# Designing a Minibinder Against Lumazine Synthase

The starting design is a 79-residue minibinder aimed at 6,7-dimethyl-8-ribityllumazine synthase, a riboflavin biosynthesis enzyme, from Balneolaceae.

Target sequence: MKNHRTLKASVEDPDSTIGIVVAKWNSFITDELLAGALEVLHQKGIEDERVVVVRCPGAYEIPFIARQLLPKVDGVITLGAVIRGDTPHFHYVCDAANRGITELNIQGNKPVVFGVLTTDNIEQAQQRAGIVESGKGNKGAEAALALLEMIDLNHQISQL

Starting binder sequence: SNPKDMTKEQLKARMEELEVEIEQYSAEIARLEAELAAAPKGEAGRKQRKEIKKKIYAPKAEERQRSKHVEYILGLYLQ

The two are predicted to dock like this:
Amino acid sequence: MKNHRTLKASVEDPDSTIGIVVAKWNSFITDELLAGALEVLHQKGIEDERVVVVRCPGAYEIPFIARQLLPKVDGVITLGAVIRGDTPHFHYVCDAANRGITELNIQGNKPVVFGVLTTDNIEQAQQRAGIVESGKGNKGAEAALALLEMIDLNHQISQL
Amino acid sequence: SNPKDMTKEQLKARMEELEVEIEQYSAEIARLEAELAAAPKGEAGRKQRKEIKKKIYAPKAEERQRSKHVEYILGLYLQ
């Protein structure tokens, strides 16, 4: 036996049920984040019947919906786009989403991944949602892969 | 490079390159869809159909991304 055990995630053909909460605000961005997330889930072998998608009004509402999904799924992907305007509203919404998602991960035993864009302008959001060629990819796709890794690591930890 | 810094000639050339890539992915998708349609139905073909479905999603994602980028570049070109 080695001196320590290293756990590595396996994300191929998981037997998992996935929740996705996606904000309707800035849907031209968030629809692409959702497409990216679903693409990763499908590529890894998760069929549509194992995915539950819930649309909510905005990023502020994400933590509540994620909390409602958690008893029904193995993990939650949160998707949103908060684009800075000329009022402090941007900071309050970003703070609410960040604190809420953090609390769900600390309080719970199932992962909730952060796929909420918080950008200064529309172009930055487009670059991170796979709409423009930028080298920055699709943050929804990245969130989906991260969730699959966290679900598998959580399972492996439970078997220690 | 940033598309906002491109000339109209460069934007047009980039759109043409993307359209070629889109056609290549469309052809790959069509081939895989035909393979899926030809796979055995029912339980006997379930594993085969699942594997083909997994293969289809990557080129679909690549096609979607490039189609969105063409729309973006076209908007810049028409300004």
């Amino acid at each position: 036996m080695k001196n320590h055990r290293t756990l590595k995630a396996s994300v191929e053909d998981p037997d998992s049920t996935i929740g996705i909460v996606v904000a309707k605000w800035n849907s031209f961005i968030t629809d692409e984040l959702l497409a990216g997330a679903l693409e990763v889930l499908h590529q890894k072998g998760i069929e549509d019947e194992r995915v539950v998608v819930v649309r909510c009004p905005g990023a502020y509402e994400i933590p509540f919906i994620a909390r409602q999904l958690l008893p029904k799924v193995d993990g939650v992907i949160t998707l949103g786009a908060v684009i800075r305007g000329d009022t402090p509203h941007f900071h309050y919404v970003c703070d609410a989403a960040n604190r809420g998602i953090t609390e769900l991960n600390i309080q719970g035993n199932k992962p909730v991944v952060f796929g909420v864009l918080t950008t200064d302008n529309i172009e930055q959001a487009q670059q991170r949602a796979g709409i423009v060629e930028s080298g920055k990819g699709n943050k929804g796709a990245e969130a989906a892969l991260a969730l699959l890794e966290m679900i598998d690591l959580n399972h492996q930890i439970s078997q220690l | 490079s940033n598309p906002k810094d491109m000339t109209k000639e460069q934007l047009k050339a980039r759109m043409e390159e993307l359209e070629v890539e889109i056609e290549q992915y469309s052809a790959e998708i069509a081939r895989l869809e035909a393979e899926l349609a030809a796979a055995p139905k029912g339980e006997a073909g379930r594993k085969q159909r699942k594997e083909i479905k997994k293969k289809i999603y990557a080129p679909k994602a690549e096609e979607r991304q490039r189609s969105k980028h063409v729309e973006y570049i076209l908007g810049l070109y028409l300004q």

The binder lays its second helix across a largely acidic surface. Its Lys54 forms a salt bridge with target Asp13, while Arg64 and Lys68 pair with target Glu32. Along the same helix, Lys50 rests against target Gly45, Tyr57 against His42 and Gln43, Ala61 against Glu39, and both His69 and Tyr72 against Val132. Nearer the binder's N-terminus, Lys4 and Arg14 pair with target Glu123 and Glu133, respectively.

Every structure and effect described here is computed by a model, with nothing measured. Each candidate is compared with the baseline, the best design so far.

## 1. Position 2

The mutation p.Asn2Arg leaves predicted binding essentially unchanged. Positive charge might suit an acidic target, but neither side chain makes lasting contact from this N-terminal loop. The starting design remains the baseline.

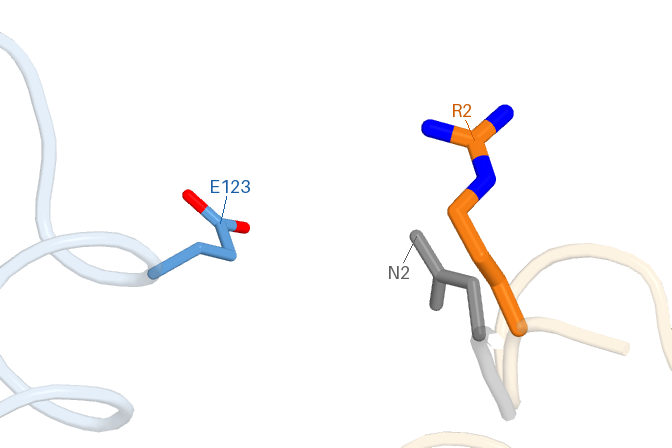
p.Asn2Arg and target Glu123, with the old side chain gray, the new one orange and the target blue. In every panel, a dashed line is a polar contact in that particular model; the discussion ignores those that don't recur across predictions.

## 2. Position 48

With p.Gln48Glu, the candidate ranks level with the baseline and is not kept. Neither residue engages the target from this spot on the second helix, which probably explains why the added negative charge is tolerated.

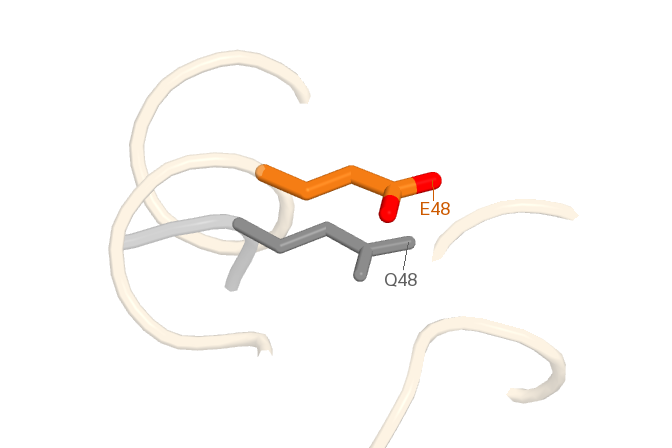
p.Gln48Glu, with no target residue near enough to draw.

## 3. Position 72

The mutation p.Tyr72Met is predicted to diminish binding and is dropped. The tyrosine lies against target Val132, whereas the methionine candidate cannot be placed reliably. A broad, rigid ring may cover that hydrophobic residue better than a flexible chain.

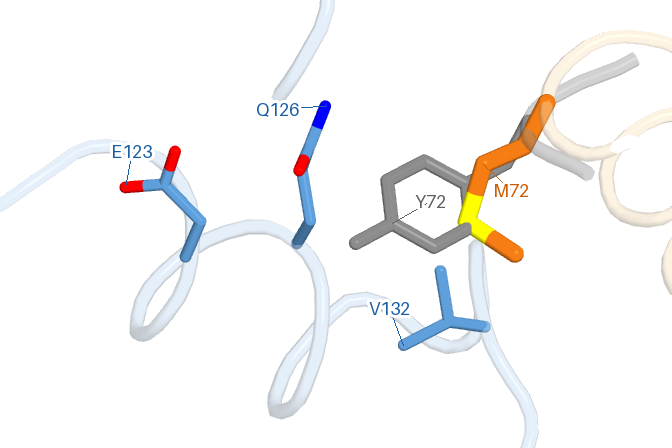
p.Tyr72Met with target Glu123, Gln126 and Val132.

## 4. Position 2

For p.Asn2Lys, the ranking hardly moves, and the baseline stands. Like asparagine and arginine, lysine finds no stable partner on the target, suggesting that charge alone does little here.

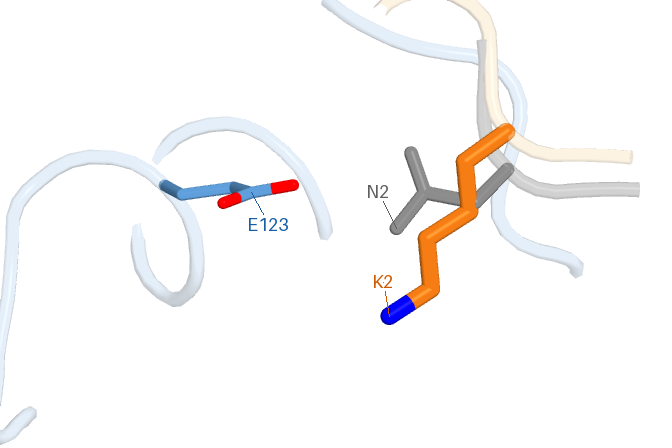
p.Asn2Lys with target Glu123.

## 5. Position 54

The candidate carrying p.Lys54Phe ranks far worse and is discarded. Lys54, on the second helix, pairs with target Asp13 and leans on Gly45. Phenylalanine cannot supply that charge, a likely reason why the model finds no dependable binding arrangement.

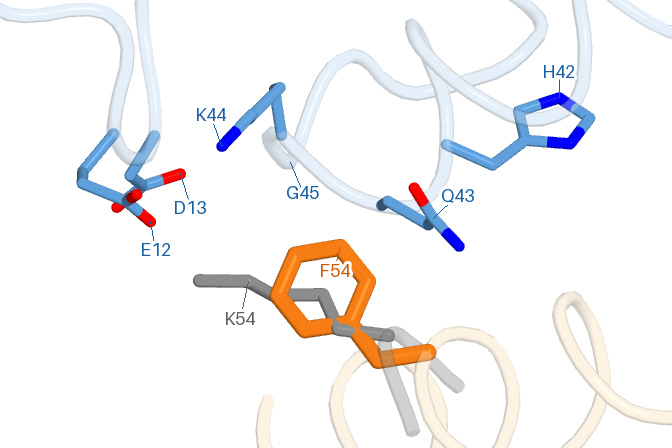
p.Lys54Phe with target Glu12, Asp13, His42, Gln43, Lys44 and Gly45.

## 6. Position 68

Predicted binding diminishes with p.Lys68His, so lysine stays. Lys68 both lies against target Glu32 and forms a salt bridge with it. Histidine is shorter and mostly neutral, presumably a poor substitute, though the candidate's placement is too uncertain to show its contacts.

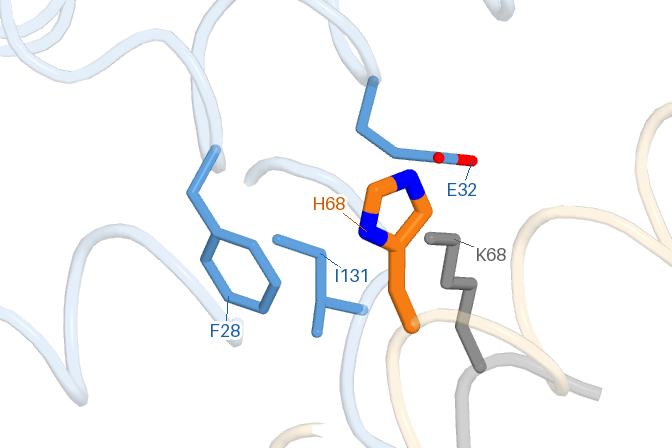
p.Lys68His with target Phe28, Glu32 and Ile131.

## 7. Position 54

The mutation p.Lys54Arg ranks worse and is not adopted. Arginine retains the charge that pairs with target Asp13, yet the complex is no longer modelled confidently. Its smaller penalty than phenylalanine's suggests that charge helps, but that lysine's slimmer shape matters too.

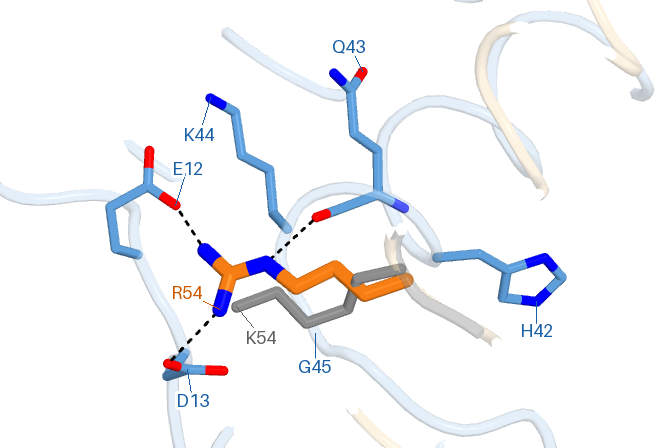
p.Lys54Arg with target Glu12, Asp13, His42, Gln43, Lys44 and Gly45.

## 8. Position 68

A large fall in predicted binding follows p.Lys68Ile, and the baseline holds. No reliable placement emerges. Isoleucine offers target Glu32 neither lysine's charge nor histidine's polarity, which may explain why it fares worst of the three.

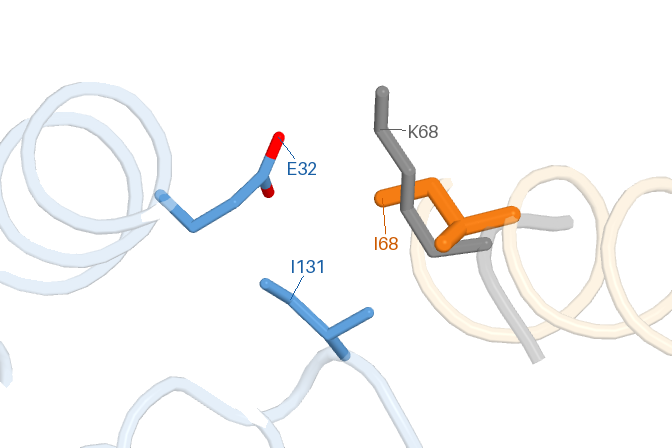
p.Lys68Ile with target Glu32 and Ile131.

## 9. Position 59

The mutation p.Pro59Val is predicted to boost binding greatly, and this candidate becomes the baseline. Neither residue holds a contact with the target, but the interface shifts. Binder Lys50 now rests against target Asp13, and Lys54 against Gln43 and Lys44. Meanwhile, binder Arg64 and Lys68 lose their packing against target Ala35 and Glu32, respectively.

Proline lacks the backbone NH needed for helical hydrogen bonding, so replacing it plausibly lets the second helix settle into a better fit.

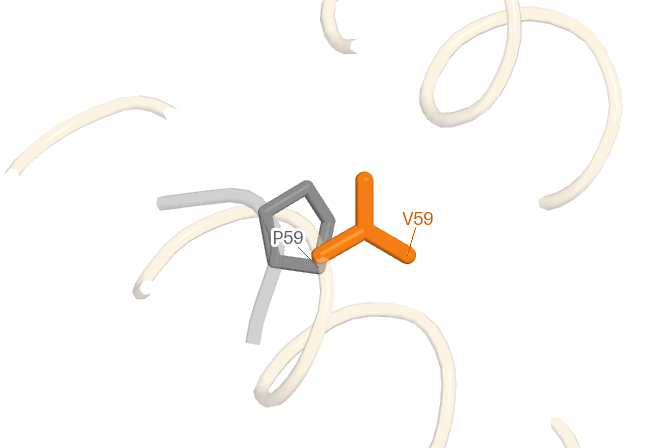
p.Pro59Val, with no target residue close enough to show.

## 10. Position 4

With p.Lys4Arg, the candidate ranks worse than the new baseline and is set aside. The lysine in this loop lies against target Glu123 and forms a salt bridge, whereas arginine only grazes it. Binder Lys50 also loses its packing on target Asp13. A hydrogen bond gained from binder His69 to the target's Glu133 backbone apparently fails to compensate.

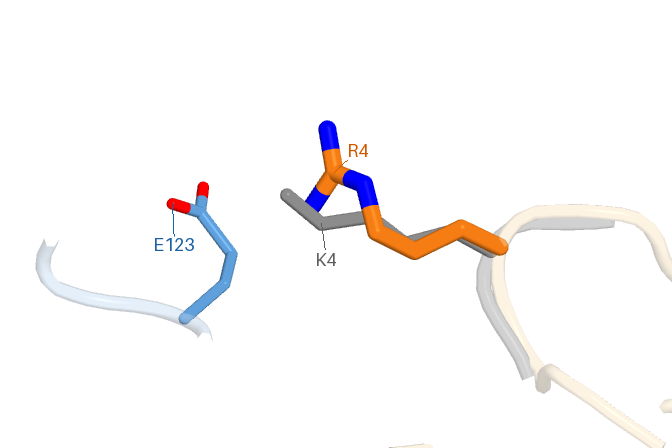
p.Lys4Arg with target Glu123.

## 11. Position 11

The mutation p.Leu11Gln diminishes predicted binding, so leucine is retained. Neither side chain engages the target from the first helix, although binder Lys50 loses its packing against target Asp13. A polar residue might disturb the binder's own packing, but the contacts do not establish a cause.

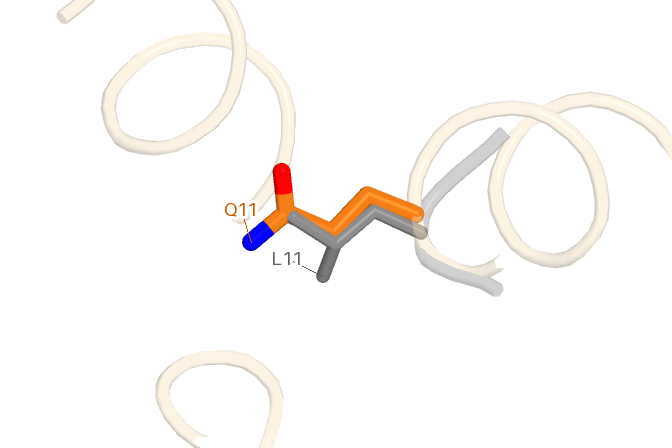
p.Leu11Gln, with no target residue within drawing range.

## 12. Position 64

The p.Arg64Trp candidate ranks much worse and goes no further. In the baseline, Arg64 bridges target Glu32 and Glu39. Tryptophan puts a bulky, neutral ring where those acids presumably favor a positive charge, and the model cannot dock the candidate convincingly.

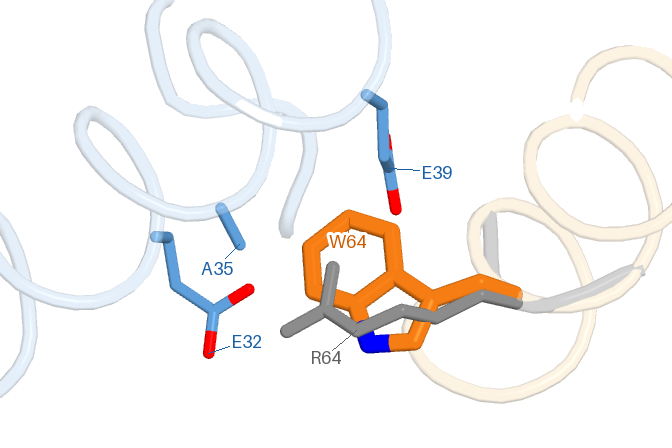
p.Arg64Trp, laid onto the earlier design's pose, with target Glu32, Ala35 and Glu39.

## 13. Position 64

The mutation p.Arg64Leu is predicted to diminish binding sharply, and arginine stays. Again the placement is unreliable. Since a smaller hydrophobic residue also fares badly, the lost pairing with target Glu32 and Glu39 is a likelier explanation than bulk alone.

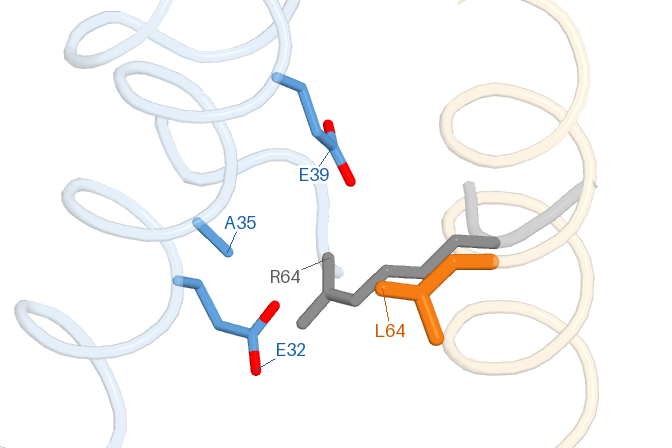
p.Arg64Leu, overlaid on the earlier design's pose, with target Glu32, Ala35 and Glu39.

## 14. Position 73

With p.Ile73Tyr, the candidate ranks far better and becomes the baseline, retaining Val59. Isoleucine makes no lasting target contact from this late position in the second helix, while tyrosine hydrogen-bonds to target Glu133. Its longer reach and hydroxyl group probably supply the benefit. Elsewhere, binder Lys68 regains its packing against target Glu32, and Lys4 loses its packing against Glu123 but keeps the salt bridge.

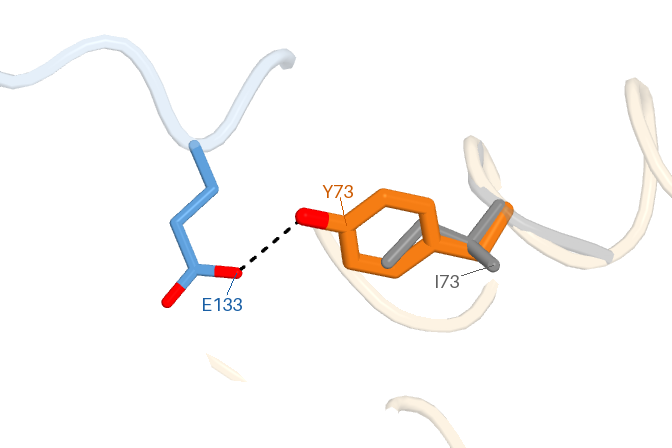
p.Ile73Tyr with target Glu133.

## 15. Position 69

The mutation p.His69Tyr makes no appreciable difference to predicted binding and is not carried forward. Both rings lie against target Val132 and Glu133. Tyrosine gives up histidine's hydrogen bond to the target's Gly130 backbone and touches Ile131 instead, while binder Tyr72 loses its own contact with Ile131. The gains and losses seem to cancel.

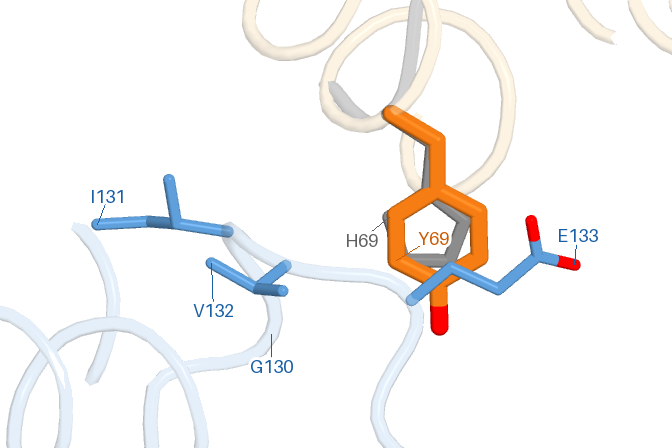
p.His69Tyr with target Gly130, Ile131, Val132 and Glu133.

## 16. Position 61

The candidate with p.Ala61Leu ranks far worse, leaving the baseline intact. Both residues rest against target Glu39, so the contacts alone do not explain the drop. Leucine may be too large for a spot where the binder's helix approaches the target closely.

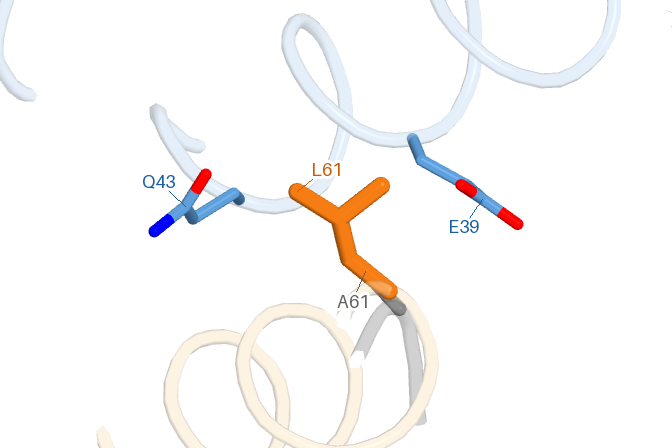
p.Ala61Leu with target Glu39 and Gln43.

## What the target favors

The best design is p.Pro59Val/p.Ile73Tyr. It ranks far better than the start, and its interface is modelled with confidence.

Final binder sequence: SNPKDMTKEQLKARMEELEVEIEQYSAEIARLEAELAAAPKGEAGRKQRKEIKKKIYAVKAEERQRSKHVEYYLGLYLQ

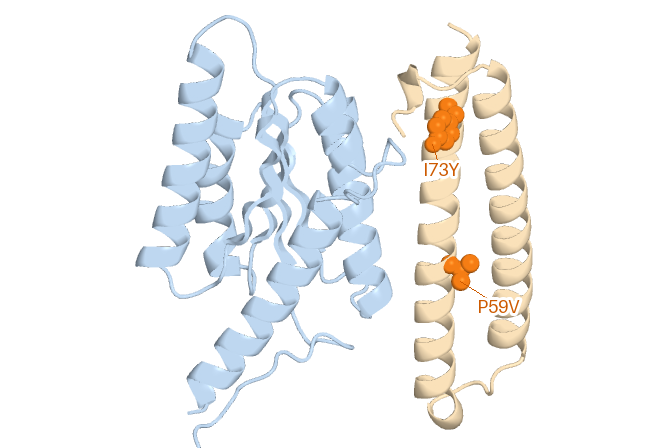
The final complex, with the target pale blue, the binder pale orange and the side chains that differ from the start as orange spheres.

The predictions favor positive side chains placed precisely against the target's acids: binder Lys54 at Glu12 and Asp13, Arg64 at Glu32 and Glu39, Lys68 at Glu32, and Lys4 at Glu123. Binder Arg14, Lys50 and Tyr57 also contact the target, but are untested.

At the target loop spanning Gly130 to Glu133, the predictions favor aromatic residues. Binder Tyr72 covers Ile131 and Val132, Tyr73 hydrogen-bonds to Glu133, and position 69 accepts histidine or tyrosine. They also favor a small alanine at binder position 61, valine over proline at 59, and leucine over glutamine at 11.

The changes to avoid, by these predictions, are neutral replacements at binder positions 54, 64 and 68, arginine for lysine at 4 or 54, methionine at 72, and extra bulk at 61.